# A nanobody against an Actinomadura DUF4242 domain-containing protein

Target sequence: MPRYLVQRNFADGLFIPVDADGAKACLDVVEENAKHGVTWVHSYVSPDKSVSYCIYDGPSPAAIREAAQAANLPADQITEVSVLDPYFYH

Starting nanobody (VHH) sequence: QVQLVESGGGLVQAGDSLRLSCAASGRTSGIIEMGWFRQAPGKERERVASIRIFTGSTDYADSVKGRFTISRDNAKRTLYLQMNTLKPEDTAVYYCAAIFLSGKEYWGQGTQVTVSS

Predicted starting complex, target first:
């Protein structure tokens, strides 16, 4: 399964409350992604919440865009990537 | 895209009740919070009531506590505002709003509520 780095820009700031509403919202995004064969690995979010860098496994950039659109999330740049992990050299 | 359409406004007498409805359609995934806001002529828009989508936690402006109740029907994708014991100062255009996890806010076009003394 190819891996993608998805950059998302949030003009109004990513709003994920640190509570049960935020947790459930994230789970709903995961369920929506699954409909498109897209698996969320993890994300990095800037301190001001203006940008995220999300790592996804999925079949194509088109699937990533469809999942983002269905979840009402931006997908400003999608780049196919490979993992480089120090443990690969041990 | 989400679309929000308000209904239920009108002209009523002080002491009367009204129930506002807001129908949500389109792509609603990612909504964290919905609410009712109002704007009287010459005043800034103010939050009246809000509800967290998943927990149902509510919050109210002090001016409406005990008189207004926000609720939601998940099956119908409809937000309600029950307004009891209406006062002339409740006269405003009432707006439905939805706030997404992206931080994006969507607004309806509003419904007029007029309370005569």
């Amino acid at each position: 399964m190819p891996r993608y780095l998805v950059q998302r820009n949030f003009a109004d700031g990513l709003f994920i409350p640190v509570d049960a509403d935020g947790a459930k919202a994230c789970l709903d995004v995961v369920e929506e992604n699954a409909k498109h064969g897209v698996t969320w690995v993890h994300s990095y979010v800037s301190p001001d919440k203006s940008v995220s860098y999300c790592i996804y496994d999925g079949p194509s950039p088109a699937a990533i865009r469809e999942a983002a659109q269905a979840a009402n999330l931006p997908a400003d740049q999608i780049t196919e990537v490979s993992v480089l992990d120090p443990y690969f050299y041990h | 895209q989400v679309q929000l359409v308000e209904s239920g406004g009108g002209l009523v007498q002080a002491g009367d009740s009204l129930r506002l409805s807001c129908a949500a359609s389109g792509r609603t995934s990612g909504i964290i919070e919905m609410g009712w806001f109002r704007q009287a002529p010459g005043k800034e828009r103010e939050r009246v009531a809000s509800i967290r989508i998943f927990t149902g936690s509510t919050d109210y402006a002090d001016s409406v506590k005990g008189r207004f109740t926000i609720s939601r029907d998940n099956a119908k994708r409809t937000l309600y505002l029950q307004m009891n014991t209406l006062k002339p100062e409740d006269t405003a255009v009432y707006y439905c709003a939805a706030i997404f996890l992206s931080g994006k806010e969507y607004w309806g076009q509003g419904t007029q509520v007029t309370v005569s003394s």

The site combines the target's loop stretches Phe10–Asp19 and Asn72–Pro74 with helical residues in Ala20–Val29 and Gln69–Ala71. All structures and outcomes here are computed, not measured, so real binding may differ.

Numbering is sequential, not by an antibody scheme. Mutated residues belong to the binder, and the residues they touch belong to the target. Each trial is compared with the parent sequence, the best design so far.

## The CDR loops around Phe10 and Asp28

Problem 1. In CDR3, Ser102 rests against the target's Phe10. Could Ser102Ile give the binder a tighter hold?

Solution. No, the predicted hold is far looser, and the mutation is dropped. No reliable pose emerges. Isoleucine adds bulk and removes a hydroxyl, and either may matter here.

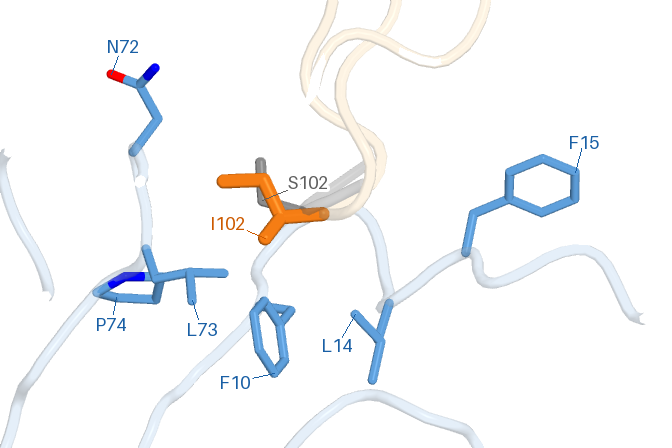
Ser102Ile near Phe10 and Leu73, with the old side chain gray, the new one orange and target residues blue. Only one of the repeated predictions is pictured each time, with dashes for its possible hydrogen bonds; a bond that most other predictions lack is treated as absent in the text.

Problem 2. Does Ser102Asn, at the same Phe10 contact, give the target a stronger partner?

Solution. No, a much weaker one is predicted, with an uncertain placement. Polarity alone seems insufficient, so size or shape probably counts. Ser102 stays.

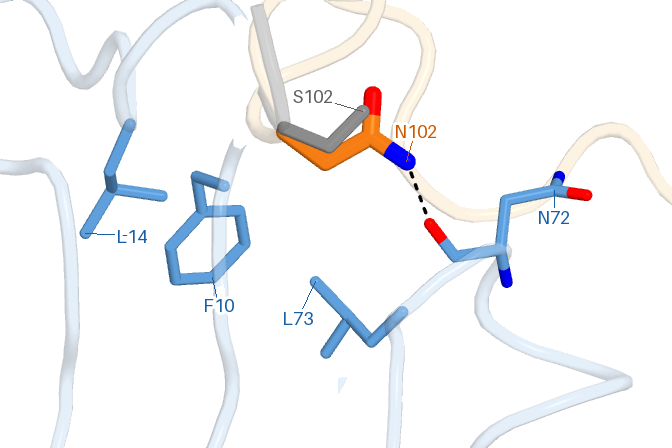
Ser102Asn near Phe10, Leu14 and Leu73.

Problem 3. Gly30 in CDR1 grazes Ala71, and Ser102 touches Phe10. Phe54 in CDR2 lies along Asp21, Lys24, Ala25 and Asp28, with a backbone hydrogen bond to Asp21. Are Gly30Leu, Phe54Tyr and Ser102Thr expected to increase affinity?

Solution. Yes, an increase is expected, and this becomes the parent sequence. Leu30 packs against Ala25, Val29 and Leu73. Tyr54 keeps the old contacts and adds a hydrogen bond to Asp28, while Thr102 still meets Phe10. The binder's Leu101 gains Leu14 and Ile16, although its Arg27 and Ser29 lose their bonds to Asn72, and Arg27 leaves Gln69. Extra nonpolar burial and the new bond plausibly help, but no mutation can be credited separately.

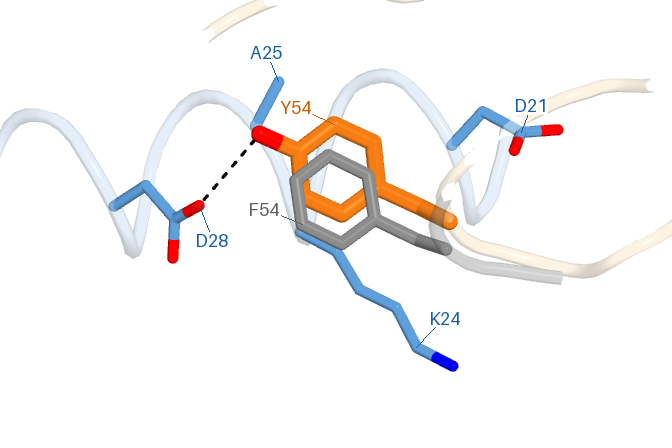
Phe54Tyr beside Asp21, Lys24, Ala25 and Asp28.

## The loop at Asp12–Phe15 and the helix at Asp21

Problem 4. Three CDR3 residues make only glancing contacts: Phe100 with Phe15 and Asn72, Gly103 with Asp12, Gly13 and Phe15, and Lys104 with Asp12. Is binding better after Phe100Leu, Gly103Arg and Lys104Asn?

Solution. It is predicted to be far worse, so all are discarded. The complex is poorly defined. These residues may shape CDR3, since glycine allows bends that other residues resist.

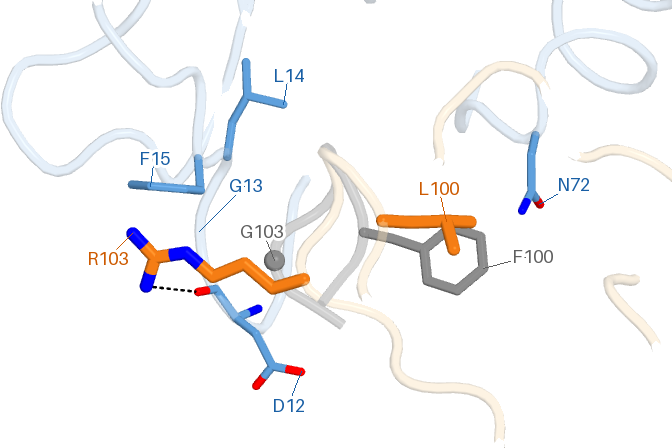
Gly103Arg and Phe100Leu near Asp12, Phe15 and Asn72.

Problem 5. Arg52 in CDR2 packs against Pro17 and Asp21 and forms salt bridges with Asp19 and Asp21. Lys104 brushes Asp12. Could Arg52Glu with Lys104Thr tighten the hold?

Solution. No, the modelled hold is much looser, and neither is kept. The binder finds no convincing position. A negative charge facing two aspartates is the likely problem, though Lys104Thr may contribute.

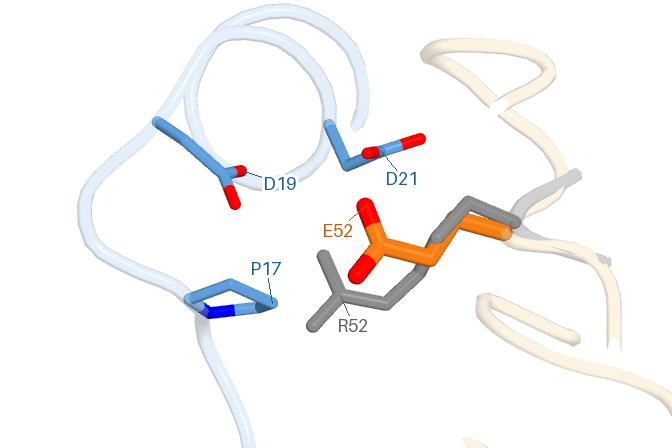
Arg52Glu laid onto the parent's pose, near Pro17, Asp19 and Asp21.

Problem 6. Tyr54 lines the helix and bonds to Asp28, while Phe100 and Lys104 skim the target. Do Tyr54Trp, Phe100Leu and Lys104Leu make a stronger partner?

Solution. No, a far weaker one is predicted, and the parent stands. The pose is unresolved. Tryptophan is larger and lacks tyrosine's hydroxyl, but this trial also shares Phe100Leu and the loss of Lys104 with trial 4.

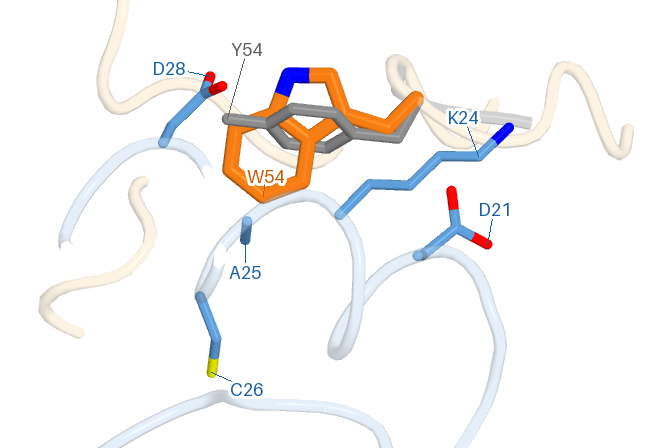
Tyr54Trp laid onto the parent's pose, beside Asp21, Lys24 and Asp28.

Problem 7. Ile53 in CDR2 only just reaches Asp21. Is Ile53Thr expected to increase affinity?

Solution. No, little change is expected, and it is not adopted. Thr53 is equally peripheral, which probably explains the indifference.

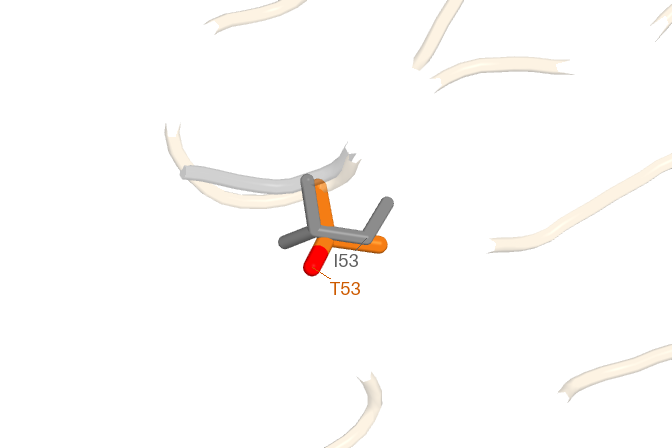
Ile53Thr, with no target residue close enough to draw.

Problem 8. Ile32 in CDR1 packs against Phe15 and Pro17, Thr102 meets Phe10, and Gly103 skirts Asp12, Gly13 and Phe15. Is binding better after Ile32Val, Thr102Ile and Gly103Pro?

Solution. No, it is computed to be much worse, without a dependable pose, and all are dropped. Ile102 already fares badly alone in trial 1. Valine may also loosen the packing, and proline may distort CDR3.

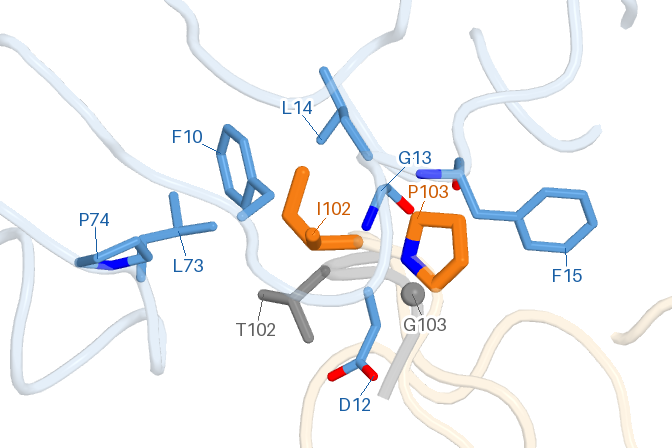
Thr102Ile and Gly103Pro laid onto the parent's pose, near Phe10, Gly13 and Phe15.

Problem 9. Leu30 touches Ala25, Val29 and Leu73, and Tyr54 covers the helix. Leu101 in CDR3 contacts Leu14 and Ile16 and shares a backbone hydrogen bond with Phe15. Could Leu30Ile, Tyr54Asn and Leu101Arg tighten the hold?

Solution. No, a far looser hold is predicted, and none is retained. The placement is unreliable. Burying arginine among nonpolar residues is probably costly, as may be losing the ring at 54.

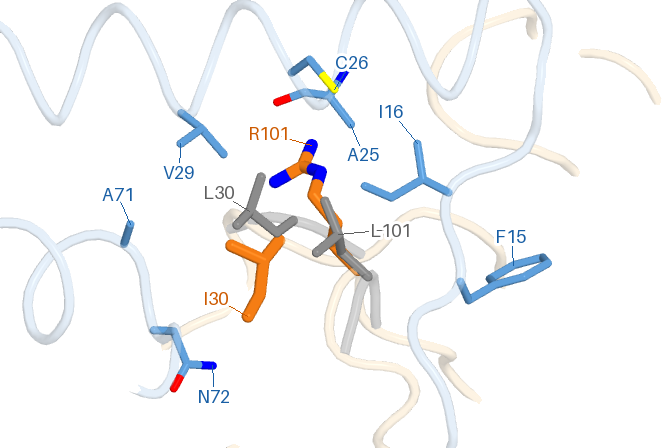
Leu101Arg and Leu30Ile laid onto the parent's pose, near Phe15, Ile16 and Val29.

Problem 10. Thr55 in CDR2 touches Ala20 and Asp21, bonding to Asp21 through both backbone and side chain. Gly103 borders Asp12. Do Thr55Ile and Gly103Asp make a stronger partner?

Solution. No, a much weaker one is modelled, so both are set aside. No clear complex results. Isoleucine cannot supply the side-chain hydrogen bond, and the new aspartate may repel the target's Asp12.

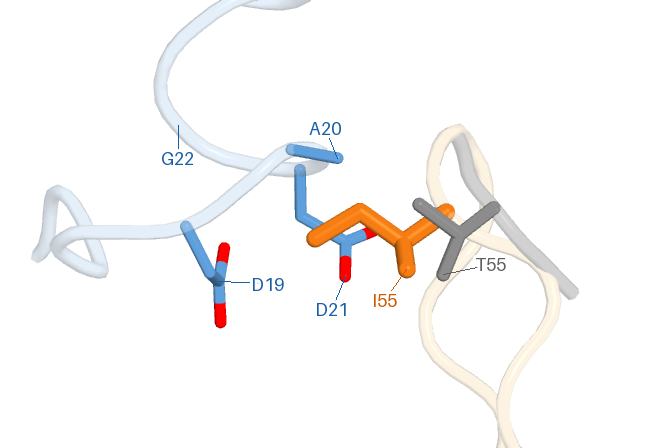
Thr55Ile laid onto the parent's pose, near Asp19, Ala20 and Asp21.

Problem 11. Ile32 contacts Phe15 and Pro17, and Arg52 pairs with Asp19 and Asp21. Are Ile32Val and Arg52Tyr expected to increase affinity?

Solution. No, a large decrease is expected, with an uncertain pose, and the parent stays. As in trial 5, the charge behind the salt bridges disappears, though the shorter Val32 could share the blame.

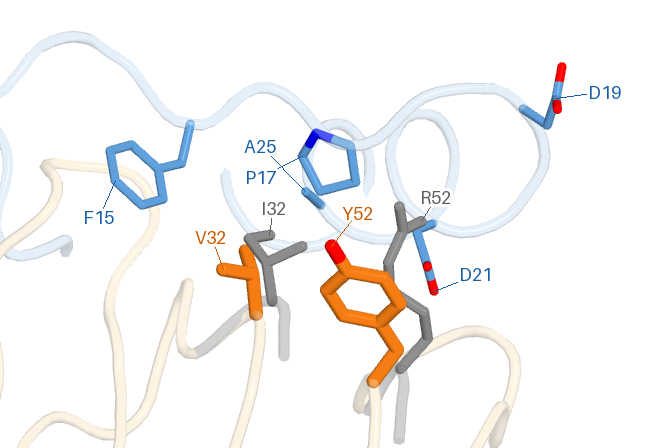
Ile32Val and Arg52Tyr near Phe15, Pro17, Asp19 and Asp21.

Problem 12. Ile32 sits on Phe15 and Pro17, Tyr54 on the helix and Thr102 on Phe10. Is binding better after Ile32Leu, Tyr54Leu and Thr102Asn?

Solution. No, it is predicted to be far worse, and all are rejected. The binder has no settled position. Asn102 may suffice to explain this, given trial 2, so little is learned about either leucine.

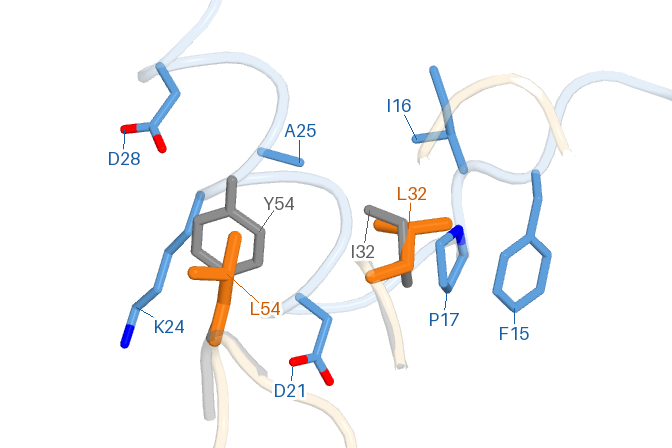
Tyr54Leu and Ile32Leu laid onto the parent's pose, near Phe15, Pro17 and Asp28.

## Around Asp19, Phe10, Phe15 and Asn72

Problem 13. Ser57 in CDR2 has no consistent target contact. Could Ser57Arg tighten the hold?

Solution. Yes, a tighter hold is predicted, and Arg57 joins the parent sequence. It touches Asp19 only lightly, but a long, positive side chain plausibly benefits from this acidic patch.

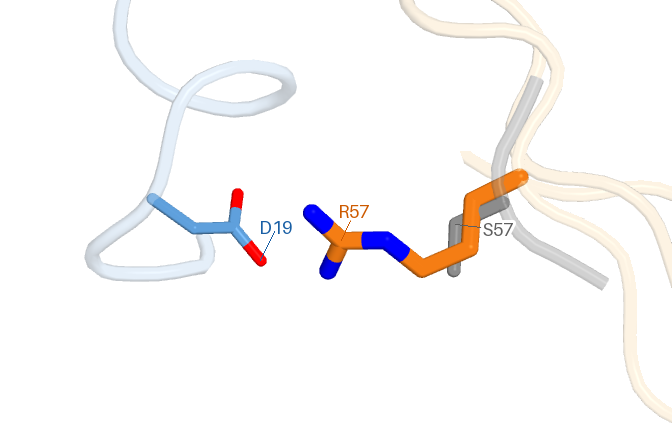
Ser57Arg near Asp19.

Problem 14. Thr102 packs against Phe10. Does Thr102Met make a stronger partner?

Solution. No, a far weaker one is predicted, with no trustworthy pose, so Thr102 stays. Together with isoleucine and asparagine, methionine suggests that this spot needs a small, hydroxyl-bearing side chain.

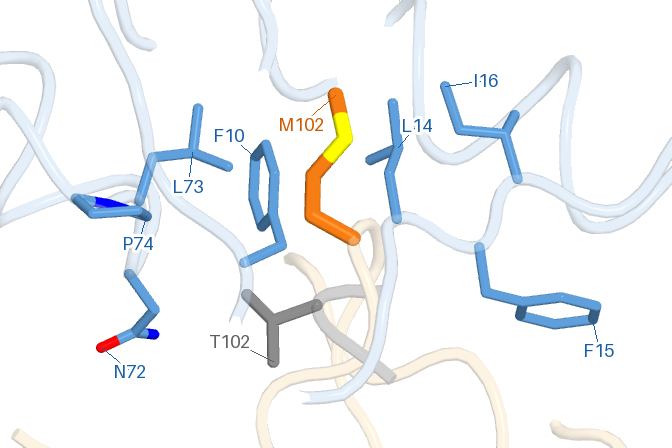
Thr102Met near Phe10, Leu14 and Leu73.

Problem 15. Ile53 grazes Asp21, and Ile99 in CDR3 packs against Phe15. Are Ile53Thr and Ile99Arg expected to increase affinity?

Solution. Yes, an increase is expected, and both are carried forward. The contacts are unchanged and do not explain the gain. Ile53Thr alone is about neutral in trial 7, which points to Arg99, perhaps through attraction between its charge and the target's aromatic ring.

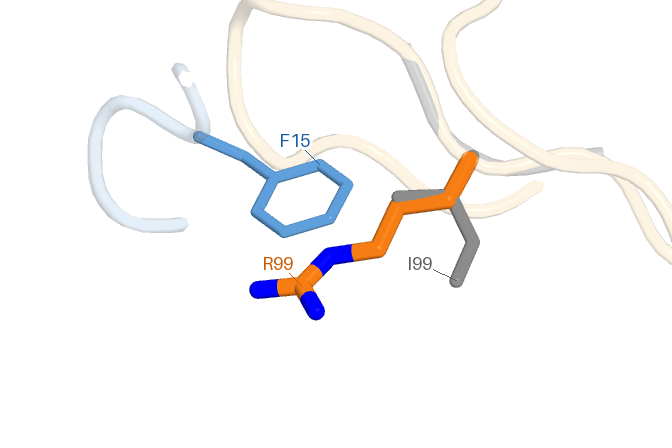
Ile99Arg beside Phe15.

Problem 16. In the present parent, the backbone of Ser29 in CDR1 again bonds to Asn72. Arg99 rests on Phe15, and Gly103 skims Asp12, Gly13 and Phe15. Is binding better after Ser29Arg, Arg99Tyr and Gly103Phe?

Solution. No, it is computed to be much worse, and none is kept. Arg29 retains the backbone bond and forms salt bridges with Asp28 and Glu32, but approaches the like-charged Lys35. Phe103 packs where glycine only skimmed, and the binder's Arg27 trades its bond to Ala70 for contacts with Gln69 and Asn72. However, Tyr99 and the binder's Ile32 both lose Phe15, and Leu30 loses Ala25. Losing central packing may outweigh gains at the rim.

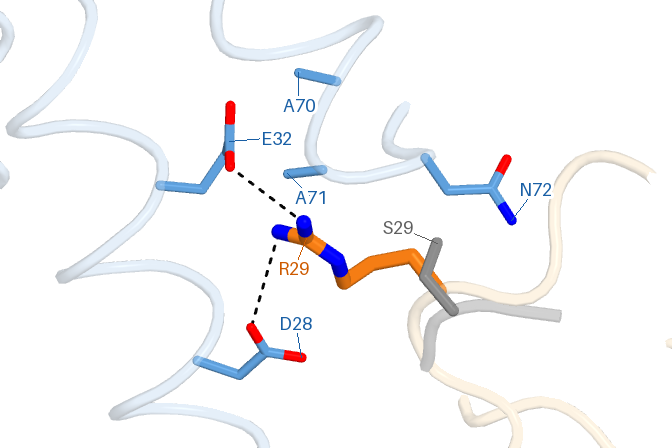
Ser29Arg near Asp28, Glu32 and Asn72.

## The whole interface

The best design comes from trial 15 and carries Gly30Leu, Ile53Thr, Phe54Tyr, Ser57Arg, Ile99Arg and Ser102Thr. It is predicted to bind far better than the start, with a confidently modelled interface in which Arg57 forms a salt bridge with Asp19.

Final sequence: QVQLVESGGGLVQAGDSLRLSCAASGRTSLIIEMGWFRQAPGKERERVASIRTYTGRTDYADSVKGRFTISRDNAKRTLYLQMNTLKPEDTAVYYCAARFLTGKEYWGQGTQVTVSS

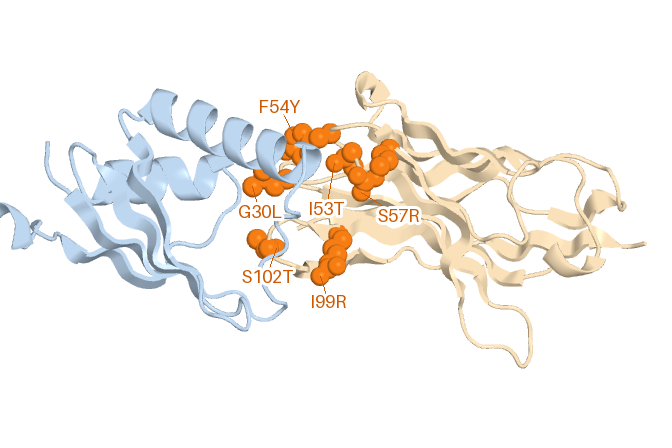
The final complex, with the target pale blue, the binder pale orange and side chains that differ from the start as orange spheres.

At the target's Asp19 and Asp21, the predictions favor arginines at binder positions 52 and 57 and a hydrogen-bonding threonine at 55. Along the helix, they favor Tyr54, whose hydroxyl reaches Asp28. The target's nonpolar surface suits Leu30 against Ala25, Val29 and Leu73, Ile32 against Phe15 and Pro17, and Leu101 against Leu14 and Ile16. Arg99 also packs on Phe15, while the binder's Arg27 and Ser29 hold the Gln69–Asn72 edge.

The clearest thing to avoid is anything larger than serine or threonine at 102, beside Phe10. The predictions also disfavor removing the positive charge at 52, charging 101, replacing Gly103 or disturbing the packing on Phe15, although that evidence comes only from combined mutations.